# Exploring substitutions in a nanobody against a phage chaperone-like protein

The target is a phage tail assembly chaperone-like domain-containing protein, possibly a single domain of it: MARYKTVATPDGQTNVEIVGDELAALEASEAAYEAGRVDRAMAVMRDQRNKKLAECDWWSCSDSPTMTDEQTTYRQALRDLPATVPTPPVDDIDAMENWPTWPDKP

The starting nanobody (VHH) is: QVQLVESGGGLVQAGGSLRLSCAASGFTLSRYGMAWYRQAPGKEREWVAAINSSGSTTRYADSVKGRFTISRDNAKNTVYLQMNSLKPEDTAVYYCNVEVEDSYGDFRYYWGQGTQVTVSA

Predicted complex (target, then binder):
Amino acid sequence: MARYKTVATPDGQTNVEIVGDELAALEASEAAYEAGRVDRAMAVMRDQRNKKLAECDWWSCSDSPTMTDEQTTYRQALRDLPATVPTPPVDDIDAMENWPTWPDKP
Amino acid sequence: QVQLVESGGGLVQAGGSLRLSCAASGFTLSRYGMAWYRQAPGKEREWVAAINSSGSTTRYADSVKGRFTISRDNAKNTVYLQMNSLKPEDTAVYYCNVEVEDSYGDFRYYWGQGTQVTVSA
Repeated sequence: MARYKTVATPDGQTNVEIVGDELAALEASEAAYEAGRVDRAMAVMRDQRNKKLAECDWWSCSDSPTMTDEQTTYRQALRDLPATVPTPPVDDIDAMENWPTWPDKP
Repeated sequence: QVQLVESGGGLVQAGGSLRLSCAASGFTLSRYGMAWYRQAPGKEREWVAAINSSGSTTRYADSVKGRFTISRDNAKNTVYLQMNSLKPEDTAVYYCNVEVEDSYGDFRYYWGQGTQVTVSA
């Protein structure tokens, strides 16, 4: 995809096409910006997952009742989440509102 | 101490197969999901496949679906990536990755050192 920049000349200004190494650097910067949206979504999800685990950490305390199968499954699903979620659909705002599917807390 | 050691890489002709192994130590693998990533020269590391803690759920990048199979043997603390119908574009260093909860409840990423896969035309 062609890119242009405005440059000053003795007679004013003109547009020149960005090519070669400069074009490659611009394209890399654009890709890094887009890649950052996915990474930020994953980081937000990991923070929420950690908070949800913290909310139920007391289930595994030695002076608490033995965790039920449902509690054990819930905590395991939370630990598995970053390895198994689909890529955040960052270009689709409606899909992002439903991403990820959180396990139901017992 | 958490360690991941990949093995099984090598040079193979296009259309061939390799099986990668990721041997884990220092943690109980059966409590965690695992993933394979790869990085070709000059490119960013990309996700390839993932498997949940029990092995009941697997996911694959579109570029490898139908050709690669992730599996695990929790008794051996090992995750595998069976790679069939290999193409030159599969050439990369392959890494396994785990996010492990420490004794304070904090999650930490661990990566292996990688194993080179080279697919010749």

The site is mostly helical and rich in charge. It includes target residues Arg46, Arg49, Leu53 and Asp57, a stretch from Arg75 to Thr84, and the loop from Val85 to Thr87. Numbering is sequential along each chain.

All structures and outcomes here are computed, and none is measured. Each round makes substitutions in the template, the best design so far.

## Round 1: Y32P/F107L

Tyr32 lies in the nanobody's CDR1 and Phe107 in CDR3. The starting design has no reliable pose, so their contacts are unknown. The variant's affinity is estimated to be lower than the template's. Its placement is also uncertain, leaving no contacts to explain the drop.

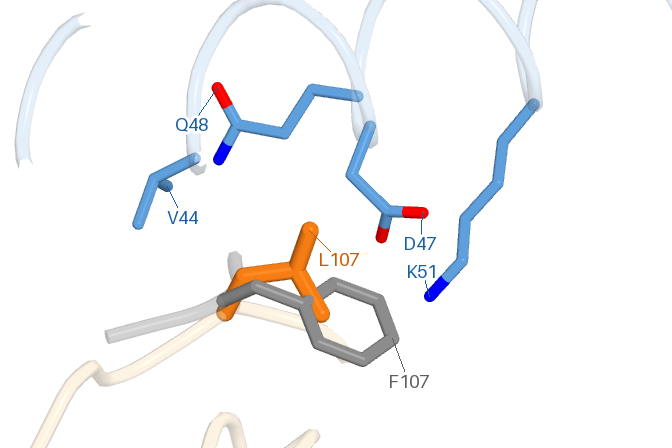
F107L near target Val44, Asp47, Gln48 and Lys51, with the old side chain gray, the new one orange and target residues blue. The close-ups each come from a single predicted structure, whose polar contacts are dashed; the discussion ignores those that don't recur across predictions.

## Round 2: S53R/F107R

Arginine replaces both Ser53 in CDR2 and Phe107, neither of which has known contacts. Predicted affinity stands below the template's. No dependable pose emerges, though extra positive charge may suit an arginine-rich site poorly.

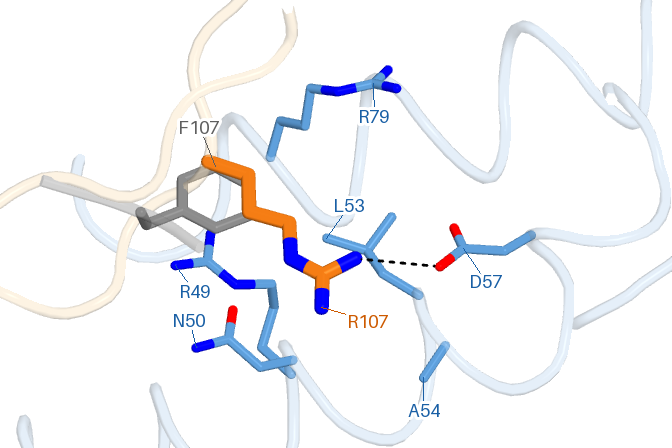
F107R with target Arg49, Leu53, Asp57 and Arg79.

## Round 3: F107P

Phe107 now changes alone, to proline. Set against the template, modelled affinity comes out behind. The binding mode remains unresolved, but proline may restrict CDR3 unfavorably.

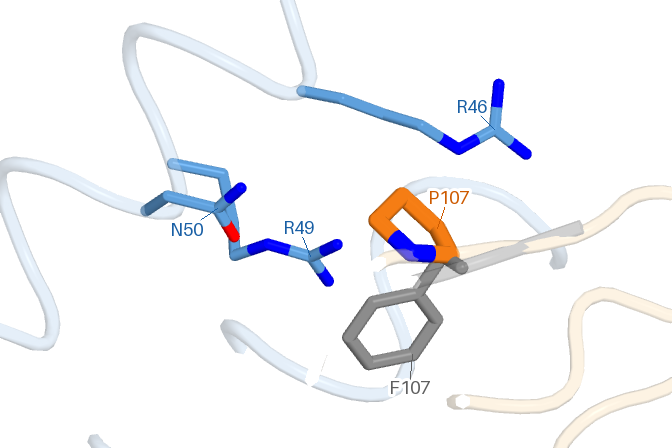
F107P with target Arg46, Arg49 and Asn50.

## Round 4: S53H/Y109H

Histidine replaces Ser53 and CDR3's Tyr109, both still without defined partners. Affinity is estimated to be higher, and this variant becomes the template.

A credible pose appears. His53 rests against target Gln76 and Asp80, hydrogen bonding to Asp80 through both backbone and side chain, while His109 only grazes target Arg46. The contacts suggest a larger role for His53, but neither substitution is tested alone.

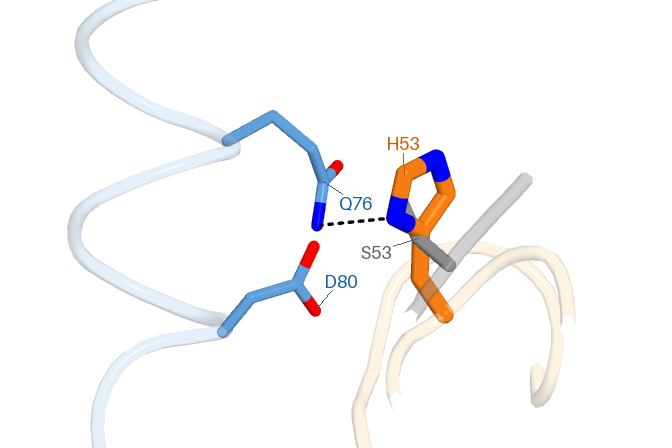
S53H with target Gln76 and Asp80.

## Round 5: E99V

Glu99 in CDR3 lies against target Arg46 and forms salt bridges with Arg46 and Arg49. Predicted affinity after E99V stands far below the template's, and the pose becomes uncertain. Valine cannot pair with either arginine, which probably removes an anchor.

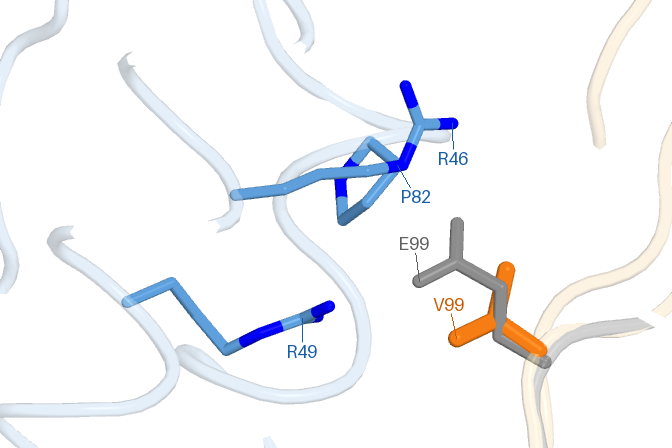
E99V with target Arg46, Arg49 and Pro82.

## Round 6: R59Y/E101D

Arg59 in CDR2 runs along target residues Ala83 to Pro86 and hydrogen bonds to the Val85 backbone. Glu101 in CDR3 sits near the target's like-charged Asp57. Modelled affinity comes out far behind the template's, with no reliable pose. Tyrosine may fail to reproduce arginine's backbone bond, although the shorter acid at 101 could also contribute.

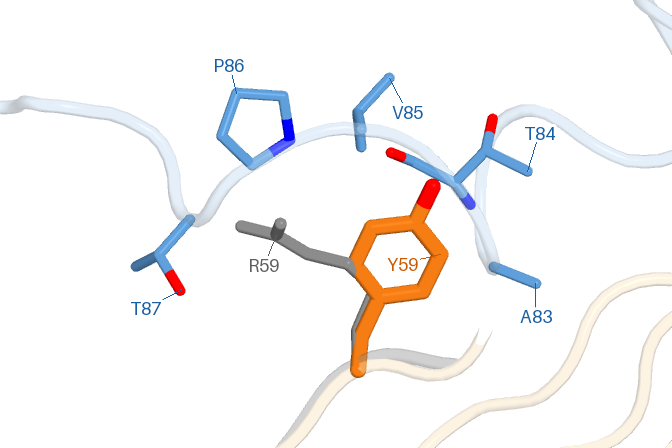
R59Y with target Ala83 through Thr87.

## Round 7: R31H

Arg31 in CDR1 bonds through its backbone to target Gln76, and its charge lies near target Arg79. Affinity is estimated to be close to the template's, so Arg31 stays. His31 makes backbone hydrogen bonds to both Gln76 and Arg79. Easing the repulsion brings no clear gain, perhaps because this position works mainly through its backbone.

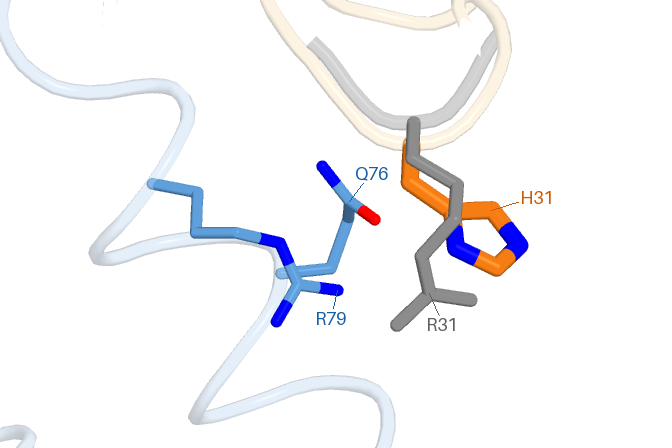
R31H with target Gln76 and Arg79.

## Round 8: N52I/E99A

Asn52 in CDR2 contacts target Asp80, while Glu99 pairs with target Arg46 and Arg49. Predicted affinity stands far below the template's, and the variant cannot be placed with confidence. Losing the acid at 99 could suffice, as round 5 suggests, so isoleucine's own effect is unknown.

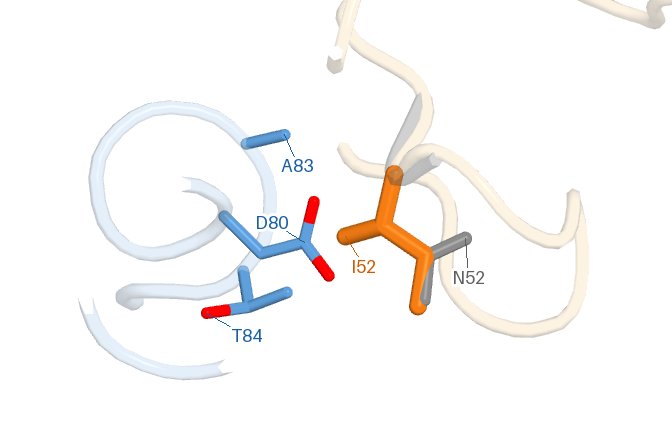
N52I with target Asp80, Ala83 and Thr84.

## Round 9: A50N/N52K

In CDR2, Ala50 sits against target Ala83 and Asn52 against target Asp80. Modelled affinity comes out far behind, and the pose is no longer dependable. Lysine could in principle pair with Asp80, but two larger side chains may crowd this close approach.

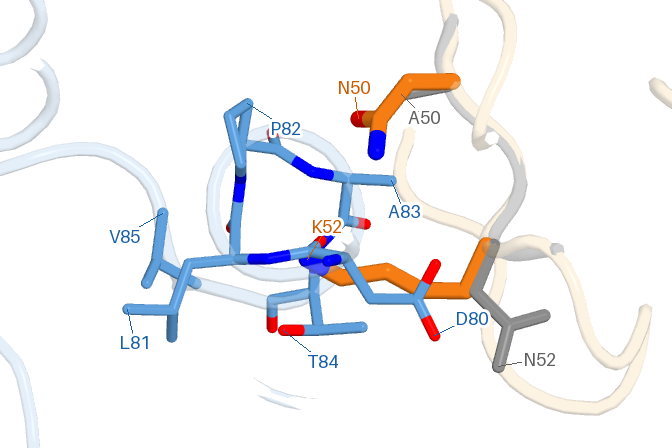
A50N/N52K with target Asp80 through Val85.

## Round 10: G33R/R59Y

Gly33 in CDR1 just brushes target Asp80, and Arg59 follows the target from Ala83 to Pro86. Affinity is estimated to be far lower than the template's, with no trustworthy placement. R59Y recurs from round 6, which casts suspicion on it, but arginine may also be too large for position 33.

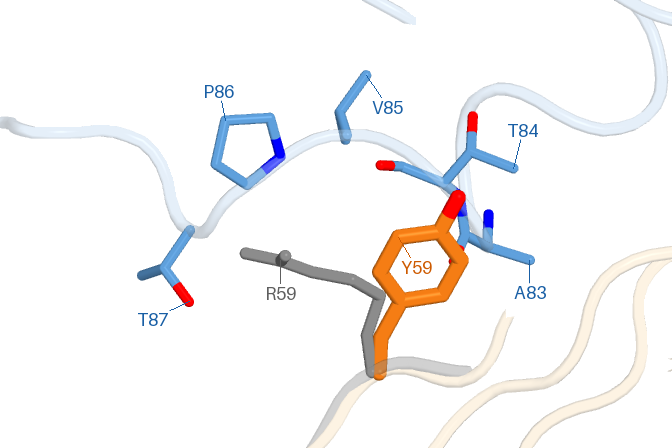
R59Y with target Ala83 through Thr87.

## Round 11: F107W

In the template, Phe107 leans on target Leu53 and Arg79. Predicted affinity after F107W stands level with the template's, and phenylalanine is kept. Tryptophan retains both partners, reaches target Arg49 and Asn50, and hydrogen bonds to Asn50. There seems to be room for a larger ring, but the added contacts yield no evident benefit.

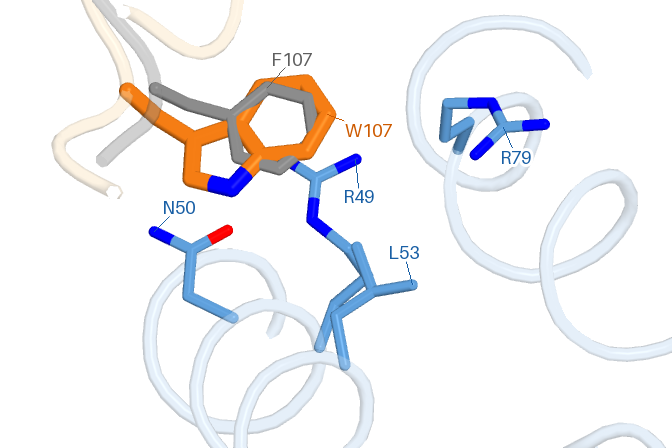
F107W with target Arg49, Asn50, Leu53 and Arg79.

## Round 12: N52R/R59V

Asn52 meets target Asp80, and Arg59 bonds to the backbone of target Val85. Modelled affinity comes out far behind the template's, without a convincing pose. Valine cannot make that side-chain bond, and arginine may overfill position 52. Either could account for the loss.

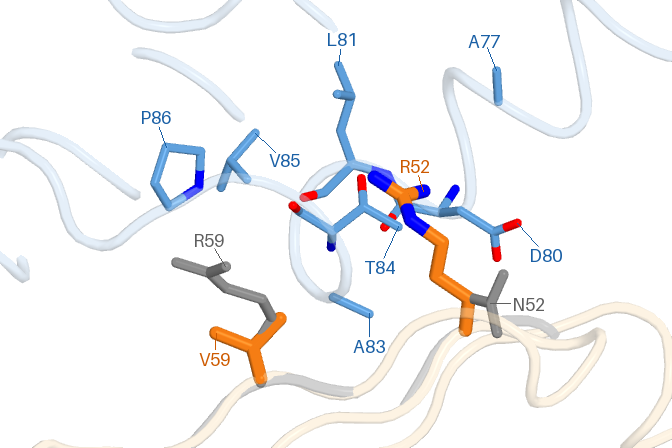
N52R/R59V with target Asp80, Ala83, Thr84, Val85 and Pro86.

## Round 13: R31W/Y32V

Arg31 makes its backbone bond to target Gln76, while Tyr32 lightly touches target Arg79. Affinity is estimated to be far lower, and the binding mode becomes unclear. These modest contacts do not explain so large a drop, though the pair may reshape CDR1.

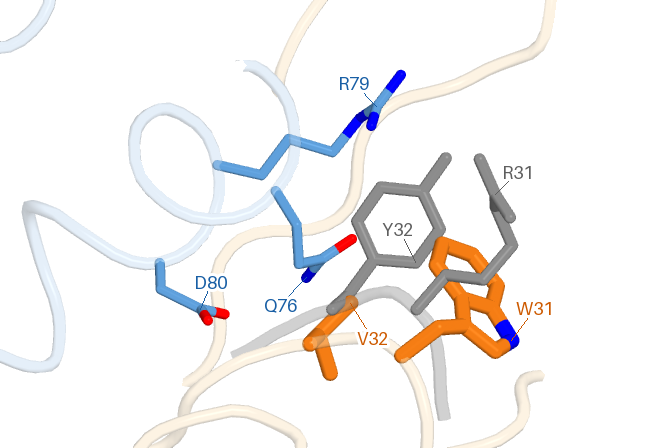
R31W/Y32V with target Gln76, Arg79 and Asp80.

## Round 14: Y32S/F107H

Tyr32 and Phe107 both touch target Arg79, and Phe107 also covers target Leu53. Predicted affinity stands far below the template's, with no settled pose. Both replacements are smaller and more polar, so they may pack poorly against the leucine and the arginine's hydrocarbon stem.

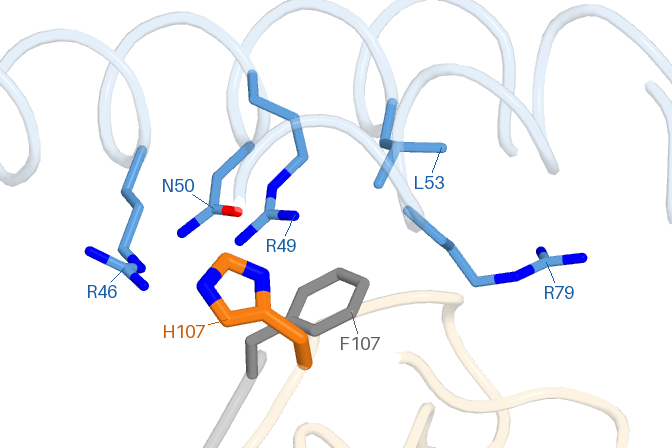
F107H with target Arg49, Leu53 and Arg79.

## Round 15: N52Y/H53N

Asn52 and His53 both contact target Asp80, with His53 hydrogen bonding to it and also touching target Gln76. Modelled affinity comes out far behind, and the placement is unreliable. Disturbing both neighbors of Asp80 probably undermines this patch, though their shares cannot be separated.

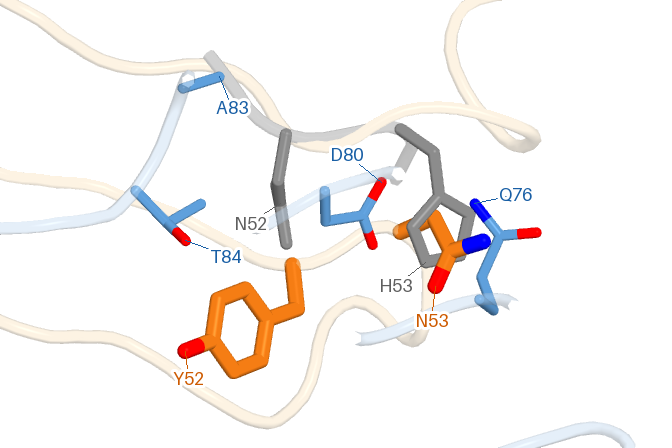
N52Y/H53N with target Gln76, Asp80, Ala83 and Thr84.

## Round 16: T57L

Thr57 in CDR2 rests on target Thr84. The variant's affinity is estimated to be lower than the template's. Leu57 makes only glancing contact with Thr84, suggesting that threonine's compact, branched shape fits better.

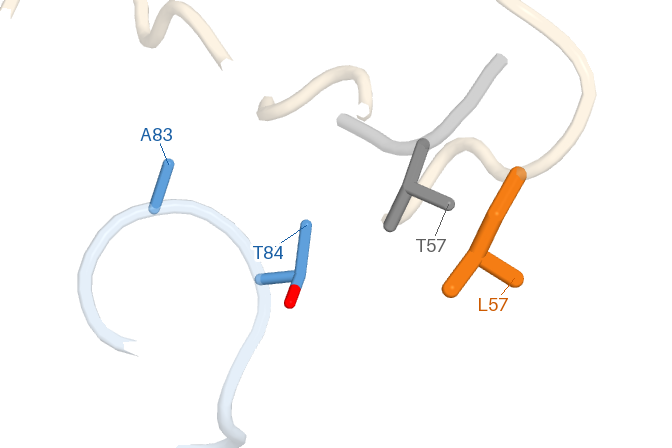
T57L with target Ala83 and Thr84.

## Round 17: G33A

Gly33 has only a faint contact with target Asp80. Predicted affinity after G33A stands above the template's, and the substitution is carried forward. Ala33 lightly touches target Asp80 and Ala83, and elsewhere the nanobody's Glu101 gains a salt bridge with target Arg75. The methyl group may fill a small gap or steady the backbone.

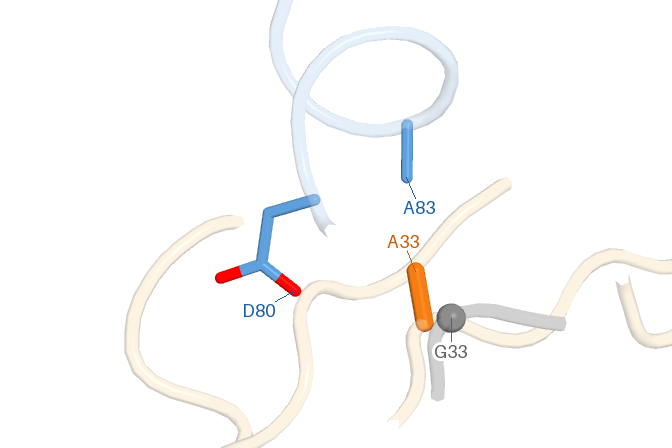
G33A with target Asp80 and Ala83.

## Round 18: A33G/T57S

Ala33 skims target Asp80 and Ala83, and Thr57 sits on target Thr84. Modelled affinity comes out behind the template's. Gly33 loses Ala83, Ser57 only grazes Ala83 and Thr84, and the nanobody's Arg59 loses a hydrogen bond to the Ala83 backbone. Undoing G33A probably contributes, so serine's own effect is uncertain.

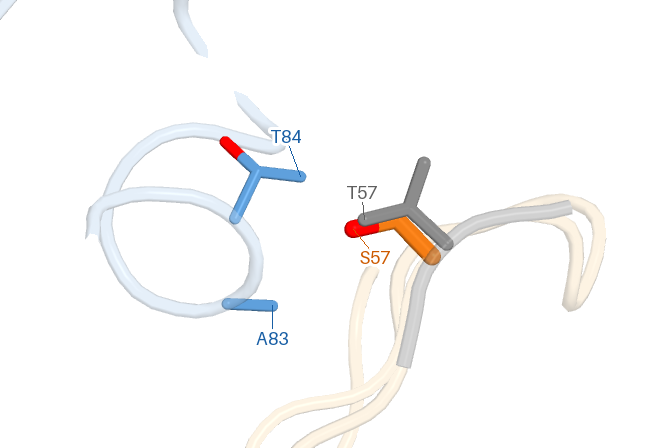
T57S with target Ala83 and Thr84.

## Round 19: Y104D/F107L

In CDR3, Tyr104 has no steady target contact, while Phe107 now lies against target Arg49, Leu53 and Arg79. Affinity is estimated to be higher, making this variant the template.

Leu107 keeps all three partners. Asp104 just reaches the target's like-charged Asp57, and the nanobody's Arg59 loses its bond to the target Ala83 backbone. These contacts do not explain the gain, and neither substitution is isolated. F107L also appeared in round 1's lower-ranked variant, but with Y32P and a different template.

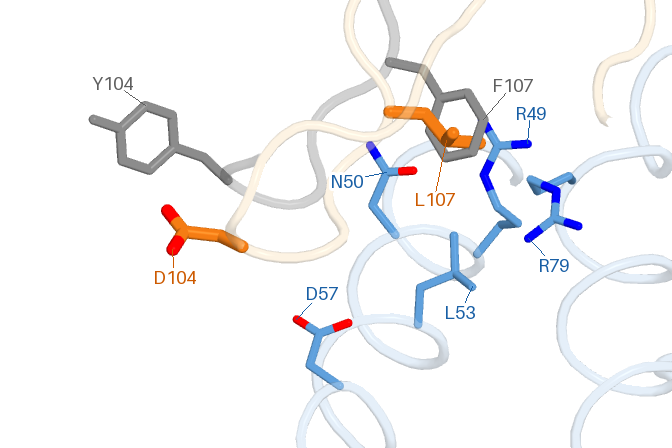
Y104D/F107L with target Arg49, Leu53, Asp57 and Arg79.

## The resulting design

The best design overall carries G33A/S53H/Y104D/F107L/Y109H: QVQLVESGGGLVQAGGSLRLSCAASGFTLSRYAMAWYRQAPGKEREWVAAINHSGSTTRYADSVKGRFTISRDNAKNTVYLQMNSLKPEDTAVYYCNVEVEDSDGDLRHYWGQGTQVTVSA

It has a confidently modelled interface, and its predicted affinity is far above that of the start.

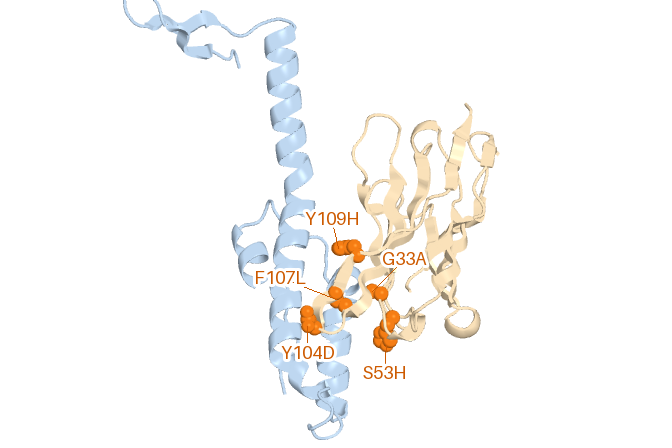
The final complex, with the target pale blue, the nanobody pale orange and side chains that differ from the start as orange spheres.

## What this target wants from a binder

The predictions favor acids facing the target's arginines. The nanobody's Glu99 pairs with Arg46 and Arg49, and Glu101 with Arg75 and Arg79. The evidence is strongest at 99, where a single change to valine is very costly. Nearby, nanobody His109 packs against Arg46, and position 107 suits a hydrophobic side chain over target Leu53, whether leucine, phenylalanine or tryptophan.

Around target Asp80 and Ala83, the models favor a close fit: hydrogen-bonding His53, compact Asn52, and alanines at nanobody positions 33 and 50. Thr57 suits target Thr84, while Arg59 supplies hydrogen bonds to the target backbone at Pro82 and Val85. In CDR1, Tyr32 rests on target Arg79, and position 31 bonds through its backbone, accepting arginine or histidine.

The predictions argue against removing the charge at 99, placing leucine at 57 or using proline at 107. They also disfavor enlarging residue 52 and replacing Tyr32 or Arg59, although those changes are only tested in pairs.